# Designing a nanobody against a DUF4280 protein

The target was a DUF4280 domain-containing protein from Hymenobacter, possibly a single domain of it. The site combined a strand and loop near the end of its sequence with nearby residues from earlier in the chain.

Target sequence: MADRPSHEYIQAGALLQCDKGSLPCPLSVPPRTPTVGGQPWCNTNDRDPVVNRLNFGVCAVTQKACPATCQPTQWQNVQTSVDVAGRPALLDSSFIMCAVGGRLTFLTSGQLV

Starting nanobody: QVQLVESGGGPVEAGGSLRLSCAASGRTFSIIYMAWFRQAPGKEREFLSVLIWGTGRTSIADSVKGRFTMSRDPAKITVYLQMNGLKPEDTAVYYCAAARKPRFRRRRSPGFYDDWGQGTQVTVSS

Here is the predicted structure of the unmutated complex.
Amino acid sequence: MADRPSHEYIQAGALLQCDKGSLPCPLSVPPRTPTVGGQPWCNTNDRDPVVNRLNFGVCAVTQKACPATCQPTQWQNVQTSVDVAGRPALLDSSFIMCAVGGRLTFLTSGQLV
Amino acid sequence: QVQLVESGGGPVEAGGSLRLSCAASGRTFSIIYMAWFRQAPGKEREFLSVLIWGTGRTSIADSVKGRFTMSRDPAKITVYLQMNGLKPEDTAVYYCAAARKPRFRRRRSPGFYDDWGQGTQVTVSS
């Protein structure tokens, strides 16, 4: 079988990890279409610590709780050809840097099928 | 490393029910997925179900949908397979598996999983 790179789109409930955090975090998203199994797809707007409920525990850089200091920048390595509610879709290989210094990456896509 | 121990198997009459358990120990904080497979004599391992550990969301193979359900107890670091309406063709060794590395796609393949239990025998008599 041919080896293929990962190309899964991200949906709500995907697990994020920050390499400076103490806990992974499921990505919460606002209601939108499209959905898979009742879960909306994620897009490049899903980087707001309040709206998306980002919390990676205690930050190794600041020694403070993540939500108080979390400053996500811009999603990288996204699928610009696929639109989710007006913004590019996120991929399993997408990542975002926090201005504090952490790198946020996916552990799961939120998909089960 | 994660150690997995299945239990709850045994003989059961057709139409009956069993609940399998799989308790995890070791480096359990690294578990991303848990899954159930089975292997009947002379056959390849068959995917039954997968669970995302962090959320508890599950997916069940079509062949057993409506009869089998997967669940978890986070406090005991244990997953369950509830099997109802058992048939003789469900006779197999049932395996628990865990994935600890970020992987995508192919969750139904045995190669997706890093750790395996020794299995528990389920025998369904007619």

All structures and outcomes here came from computation, and none from experiment. Numbering runs sequentially along each chain, without an antibody scheme. Each trial altered the binder and was compared with the current lead, the best design up to that point.

## CDR3 and CDR1 along the target's last strand and loop

Trial 1, F104I, replaced a CDR3 ring that lay against target Glu8, Asp92 and Phe106 through Ser109. Our model estimated that the change diminished binding. The variant could not be placed reliably, but isoleucine probably covered this broad patch less well.

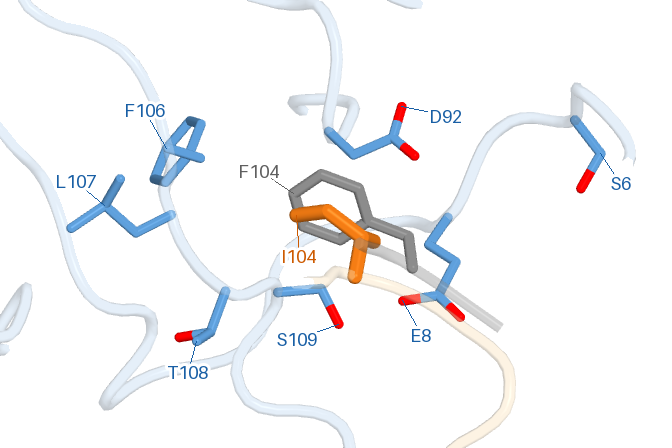
F104I near target Glu8, Asp92 and Phe106, with the old side chain gray, the new one orange and target residues blue. These views use one predicted model apiece and draw its polar contacts as dashes; only those that persist from model to model count as bonds in the text.

Trial 2, I32L, changed a CDR1 residue that only grazed target Leu107 and Thr108. With it, the binder was predicted to bind far more avidly, and this became the current lead. Leu32 settled against both residues, while binder Arg57 gained contact with target Gln39. Moving the side chain's branch outward apparently improved the fit to the strand.

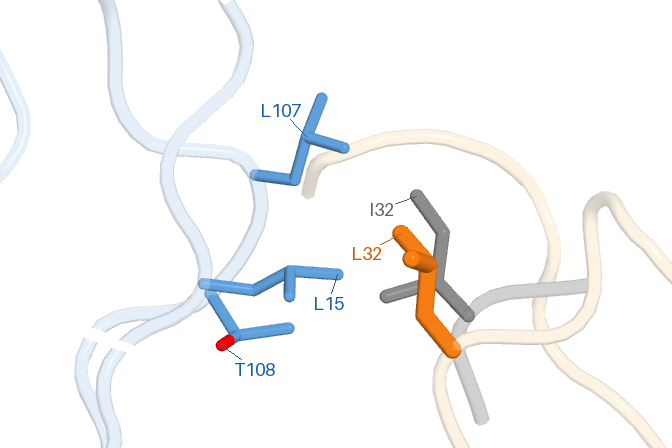
I32L beside target Leu15, Leu107 and Thr108.

Trial 3 made R107N in CDR3. The arginine had formed a salt bridge with target Glu8, hydrogen-bonded to the backbone of Gln111 and Val113, and touched Leu112. The computed result was a large loss of binding. No dependable pose emerged; asparagine presumably lacked the reach and charge to span these partners.

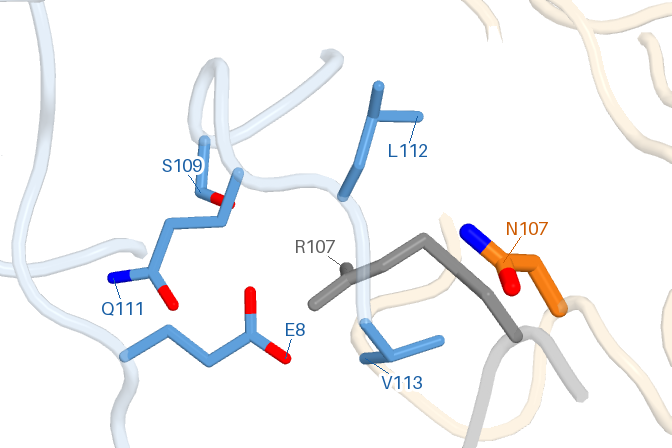
R107N with target Glu8 and Gln111 through Val113.

## CDR2 around target Gly110

Trial 4, R57H, replaced an arginine that rested on target Gln39 and Leu112 and hydrogen-bonded to the Gly110 backbone. The prediction, in short, was worse binding. His57 kept only the Gln39 contact, although binder Val50 now met target Leu112. Histidine was probably too short to reach the backbone.

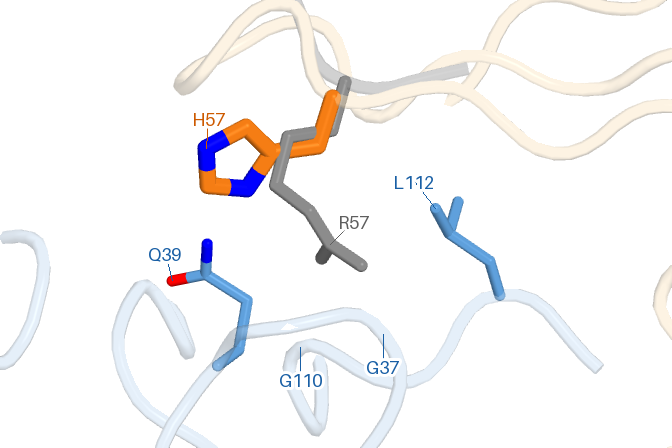
R57H with target Gln39, Gly110 and Leu112.

Trial 5, R57Y, exchanged the same arginine, with its contacts to target Gln39, Gly110 and Leu112, for tyrosine. As a result, much predicted affinity was lost. The binding geometry was uncertain, but a rigid ring may have been unable to follow arginine's path.

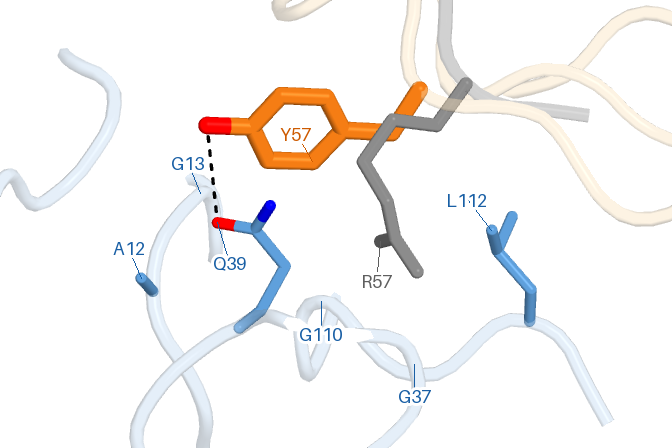
R57Y among target Ala12, Gln39, Gly110 and Leu112.

## The loops facing target Leu107 and Thr108

Trial 6 combined F29V + Y33R + T58K. Binder Phe29 had no steady contact, Tyr33 leaned on target Thr108, and Thr58 brushed target Leu112. Our model estimated that the set greatly diminished binding. It gave no trustworthy pose, and no single change could be blamed.

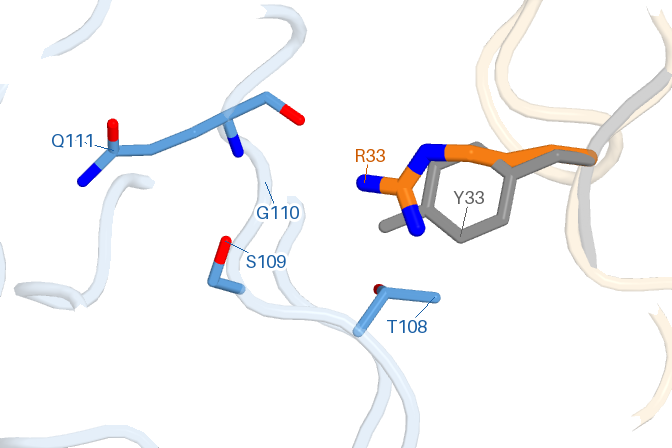
Y33R, laid onto the earlier design's pose, near target Thr108 through Gln111.

Trial 7, F104Y, added a hydroxyl to the ring covering target Glu8, Asp92 and Phe106 through Ser109. With it, the binder was expected to bind far less avidly. No reliable contacts were available to explain this, though burying a hydroxyl without a suitable partner can be costly.

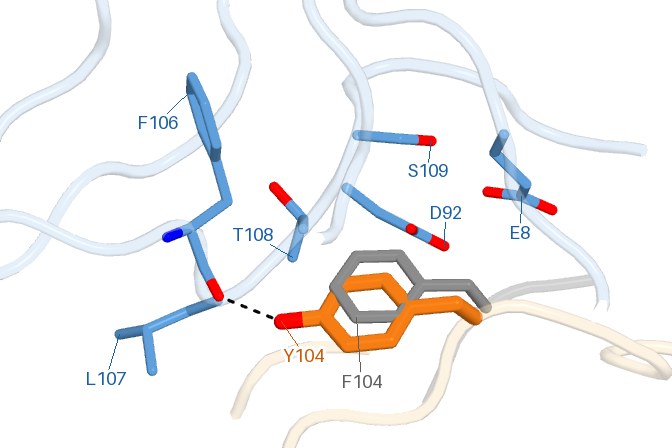
F104Y against target Glu8, Asp92 and Phe106 through Ser109.

Trial 8, P102G, removed a CDR3 proline that sat on target Leu107. The modelled result was a loss of binding. Gly102 hardly reached that leucine, and the extra backbone freedom may also have loosened the loop.

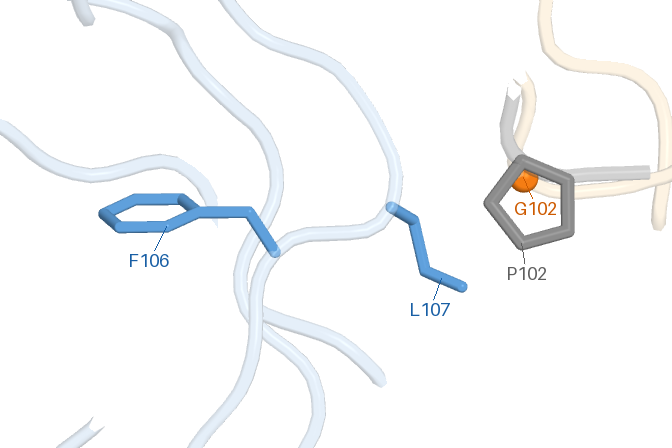
P102G beside target Phe106 and Leu107.

Trial 9 combined L32S + I52W + R105S. Binder Leu32 had contacted target Leu107 and Thr108, and Ile52 target Gly110 and Leu112. Binder Arg105 had touched target Ser6 and Glu8, with a backbone hydrogen bond to the latter. In short, predicted binding was far worse, and the variant found no convincing placement. Losing the helpful leucine and crowding position 52 were plausible causes, but were not tested separately.

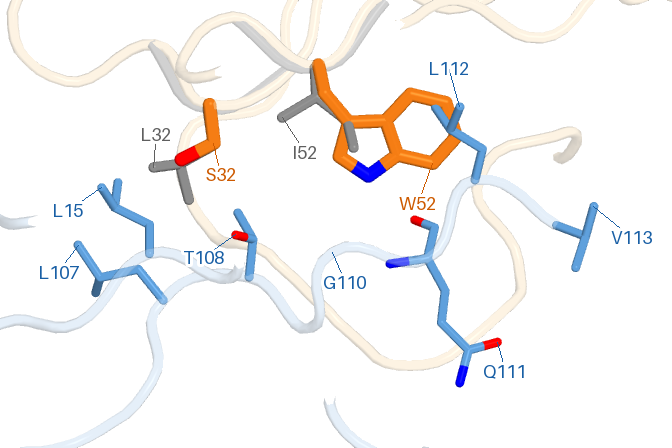
I52W and L32S, laid onto the earlier design's pose, near target Leu107, Thr108, Gly110 and Leu112.

Trial 10 combined I52L + G54E + F104W. Binder Ile52 had met target Gly110 and Leu112, Gly54 had no steady partner, and Phe104 covered the patch around target Phe106. As a result of these changes, predicted affinity was gained, and all three entered the current lead. Leu52 added contact with target Thr108, Glu54 reached target Leu15 and Pro26, and Trp104 kept the phenylalanine's partners. Broader packing probably helped, although the credit could not be divided.

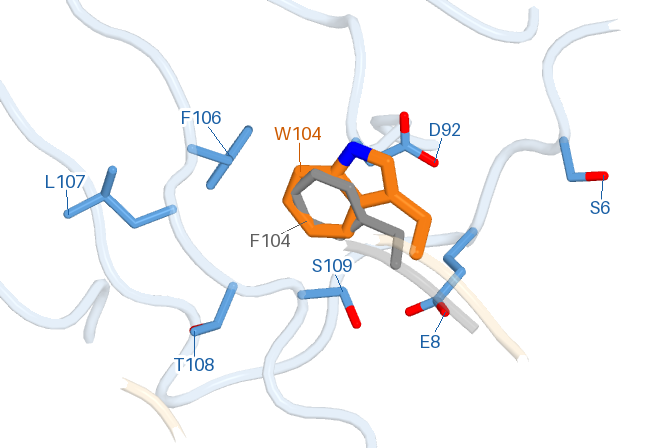
F104W against target Glu8, Asp92 and Phe106 through Ser109.

## The rim at target Gly13 and the loop at Leu112

Trial 11, T55V, changed a CDR2 threonine that skimmed target Gly13. Our model estimated that it boosted binding, and it was carried forward. Val55 only lightly touched target Gly13 and Pro26, but binder Arg57 and Arg107 gained hydrogen bonds to the target backbone at Ala12 and Gln111, respectively. The benefit may have come indirectly, from a shift in how the binder sat.

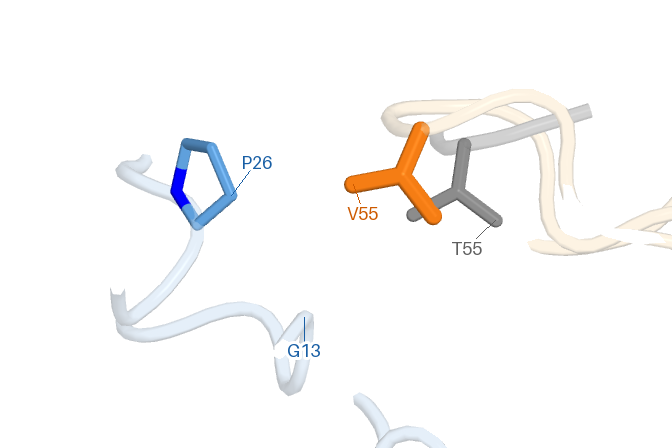
T55V near target Gly13 and Pro26.

Trial 12, R107Y, replaced the arginine linking target Glu8 to the backbone of Gln111 and Val113. With this change, the binder was predicted to bind less avidly. Tyr107 lay on target Leu112 and hydrogen-bonded to the backbone there and at Val113, while binder Arg57 gained a hydrogen bond to target Gln39. These apparently did not make up for the missing salt bridge.

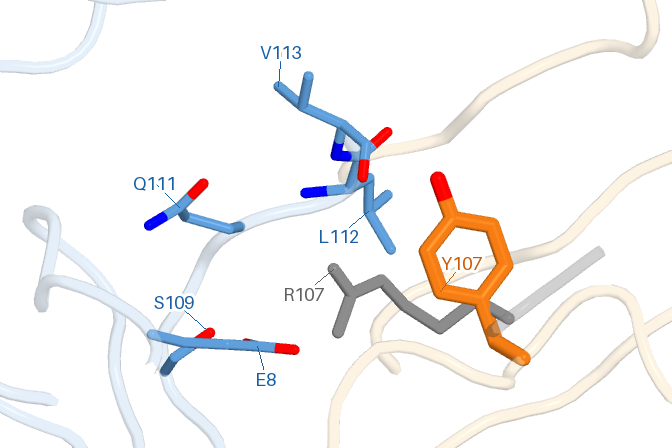
R107Y with target Glu8 and Gln111 through Val113.

Trial 13, V50H, changed a CDR2 valine nestled against target Leu112. The computed result was a severe loss of binding. The complex could not be modelled with confidence; a larger, polar ring probably suited the leucine's nonpolar surface poorly.

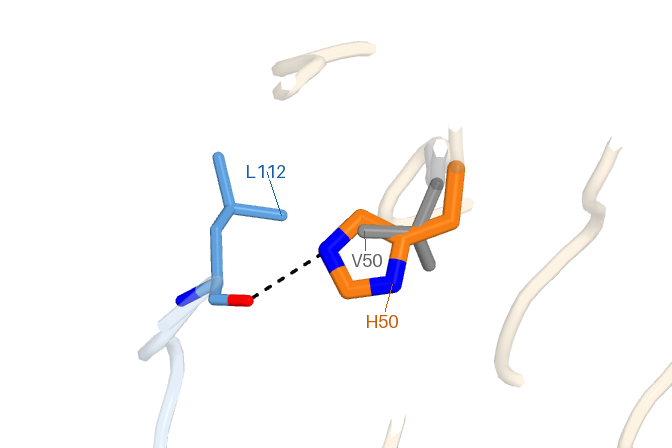
V50H beside target Leu112.

Trial 14, S59D, altered another CDR2 neighbour of target Leu112. The prediction, in short, was essentially no change, so the current lead kept serine. Asp59 held the same contact, and binder Arg107 gained a hydrogen bond to the target's Leu112 backbone. The added charge may have remained exposed to water.

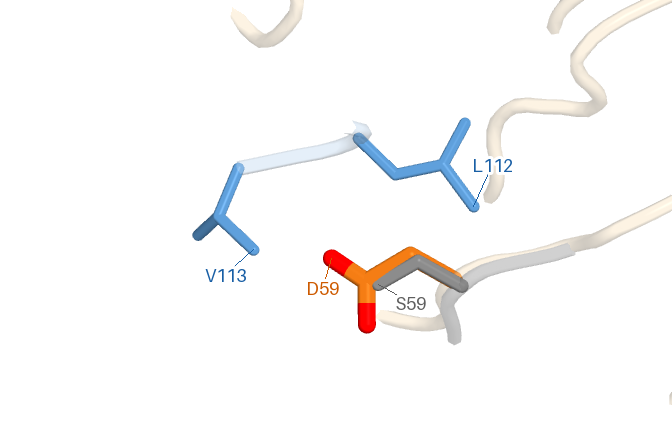
S59D beside target Leu112 and Val113.

## Across the site, from target Glu8 to Gln39

Trial 15, W104K, replaced the indole lying over target Glu8, Asp92 and Phe106 through Ser109. As a result, predicted affinity fell sharply. Lys104 merely grazed target Pro5 and Ser6, and binder Arg105 lost its backbone hydrogen bond to target Glu8. Despite its acidic residues, this patch seemed to need a ring's surface more than a positive charge.

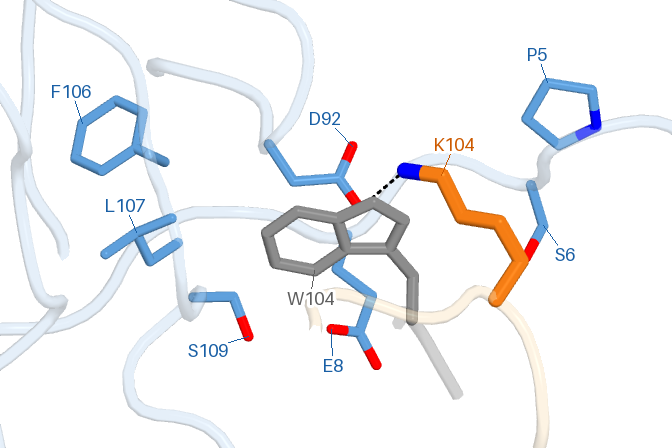
W104K with target Pro5, Ser6, Glu8, Asp92 and Phe106.

Trial 16, R57T, shortened a side chain that hydrogen-bonded to the target backbone at Ala12 and Gly110 and rested on Gln39 and Leu112. Our model estimated that it diminished binding. Thr57 retained only a faint contact with target Leu112, again suggesting that arginine's length and hydrogen-bond donors mattered.

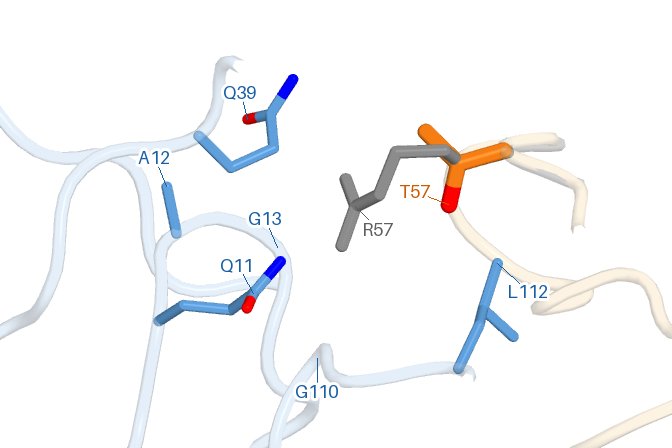
R57T among target Ala12, Gln39, Gly110 and Leu112.

Trial 17, P102S, replaced the proline on target Leu107. With serine, the binder was expected to bind less avidly. Ser102 kept the contact and added a hydrogen bond to that leucine's backbone, so the contacts did not explain the decline. Lost loop rigidity would fit both this result and the glycine one.

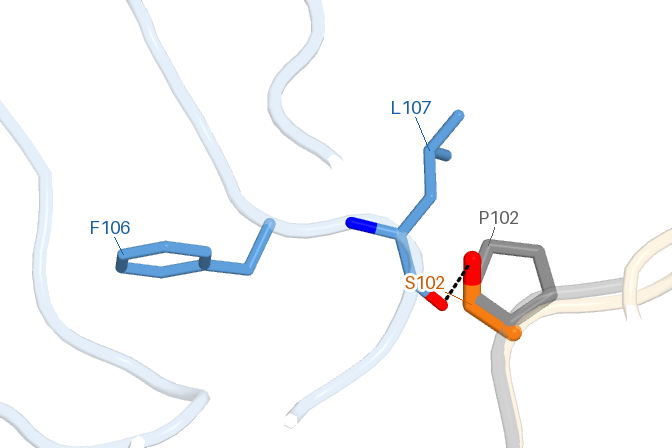
P102S beside target Phe106 and Leu107.

Trial 18 combined R57H + W104T + R107S. Both arginines had hydrogen-bonded to the target backbone, Arg107 also paired with target Glu8, and Trp104 covered the patch around target Phe106. The modelled result was a large loss of binding. His57 kept only target Gln39, Thr104 brushed target Ser6 and Glu8, and Ser107 scarcely reached target Leu112. Closer packing of binder Val55 against target Gly13 and Pro26 apparently could not offset the combined losses.

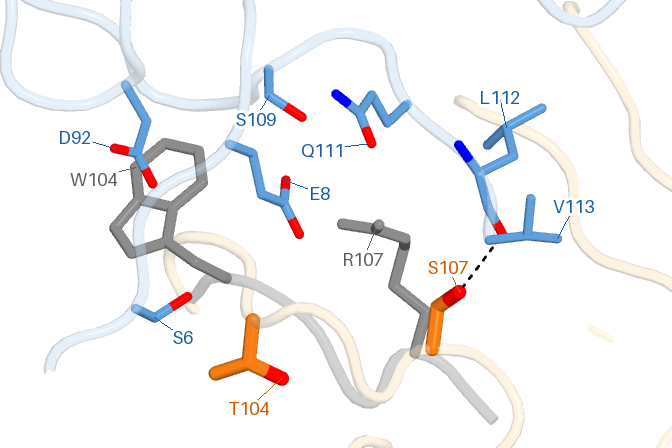
W104T and R107S near target Ser6, Glu8, Asp92 and Leu112.

Trial 19, R105G, changed a CDR3 residue that leaned on target Glu8 and made a backbone hydrogen bond to it. Predicted affinity was neither clearly gained nor lost, and the current lead stayed. Gly105 gave up the packing but kept the hydrogen bond, suggesting that this position worked mainly through its backbone.

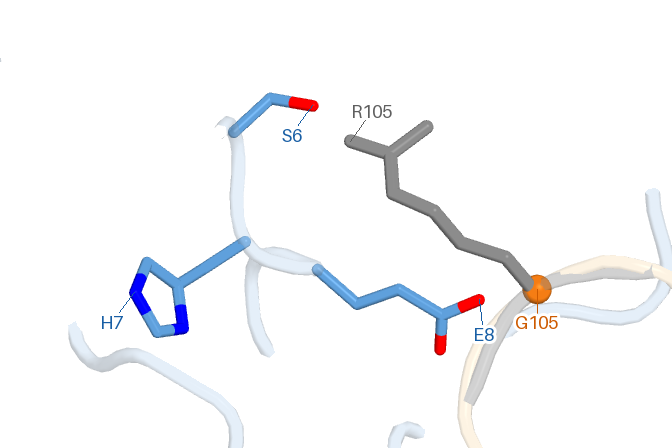
R105G beside target Ser6, His7 and Glu8.

## What this target wants from a binder

The best design came from trial 11 and carried I32L + I52L + G54E + T55V + F104W. It was predicted to bind far better than the start, with a confidently modelled interface.

Final nanobody: QVQLVESGGGPVEAGGSLRLSCAASGRTFSILYMAWFRQAPGKEREFLSVLLWEVGRTSIADSVKGRFTMSRDPAKITVYLQMNGLKPEDTAVYYCAAARKPRWRRRRSPGFYDDWGQGTQVTVSS

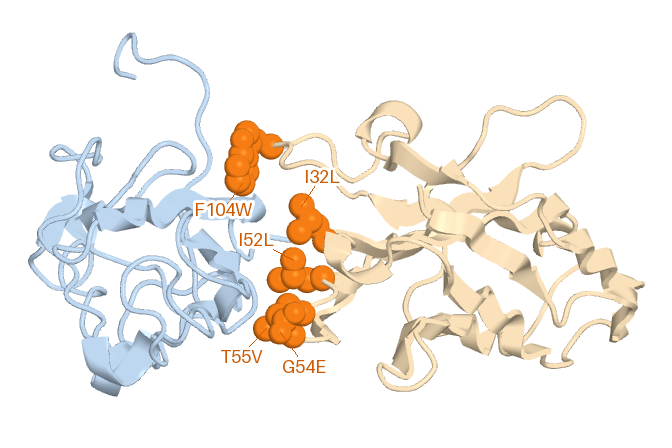
The final complex, with the target pale blue, the binder pale orange and side chains that differ from the start as orange spheres.

The predictions favored a broad, largely nonpolar ring at binder position 104, either phenylalanine or tryptophan. They favored arginine at 57 to reach the target backbone, and at 107 to link that backbone with target Glu8. Along the target strand at Leu107 and Thr108, they preferred binder Leu32 and the rigid Pro102. In CDR2, valine suited positions 50 and 55, while Leu52 and Glu54 were supported only together with Trp104. Position 59 tolerated aspartate, and 105 tolerated glycine.

The predictions argued against isoleucine, lysine or even tyrosine at 104, histidine at 50, glycine or serine at 102, and every replacement tried for binder Arg57 and Arg107.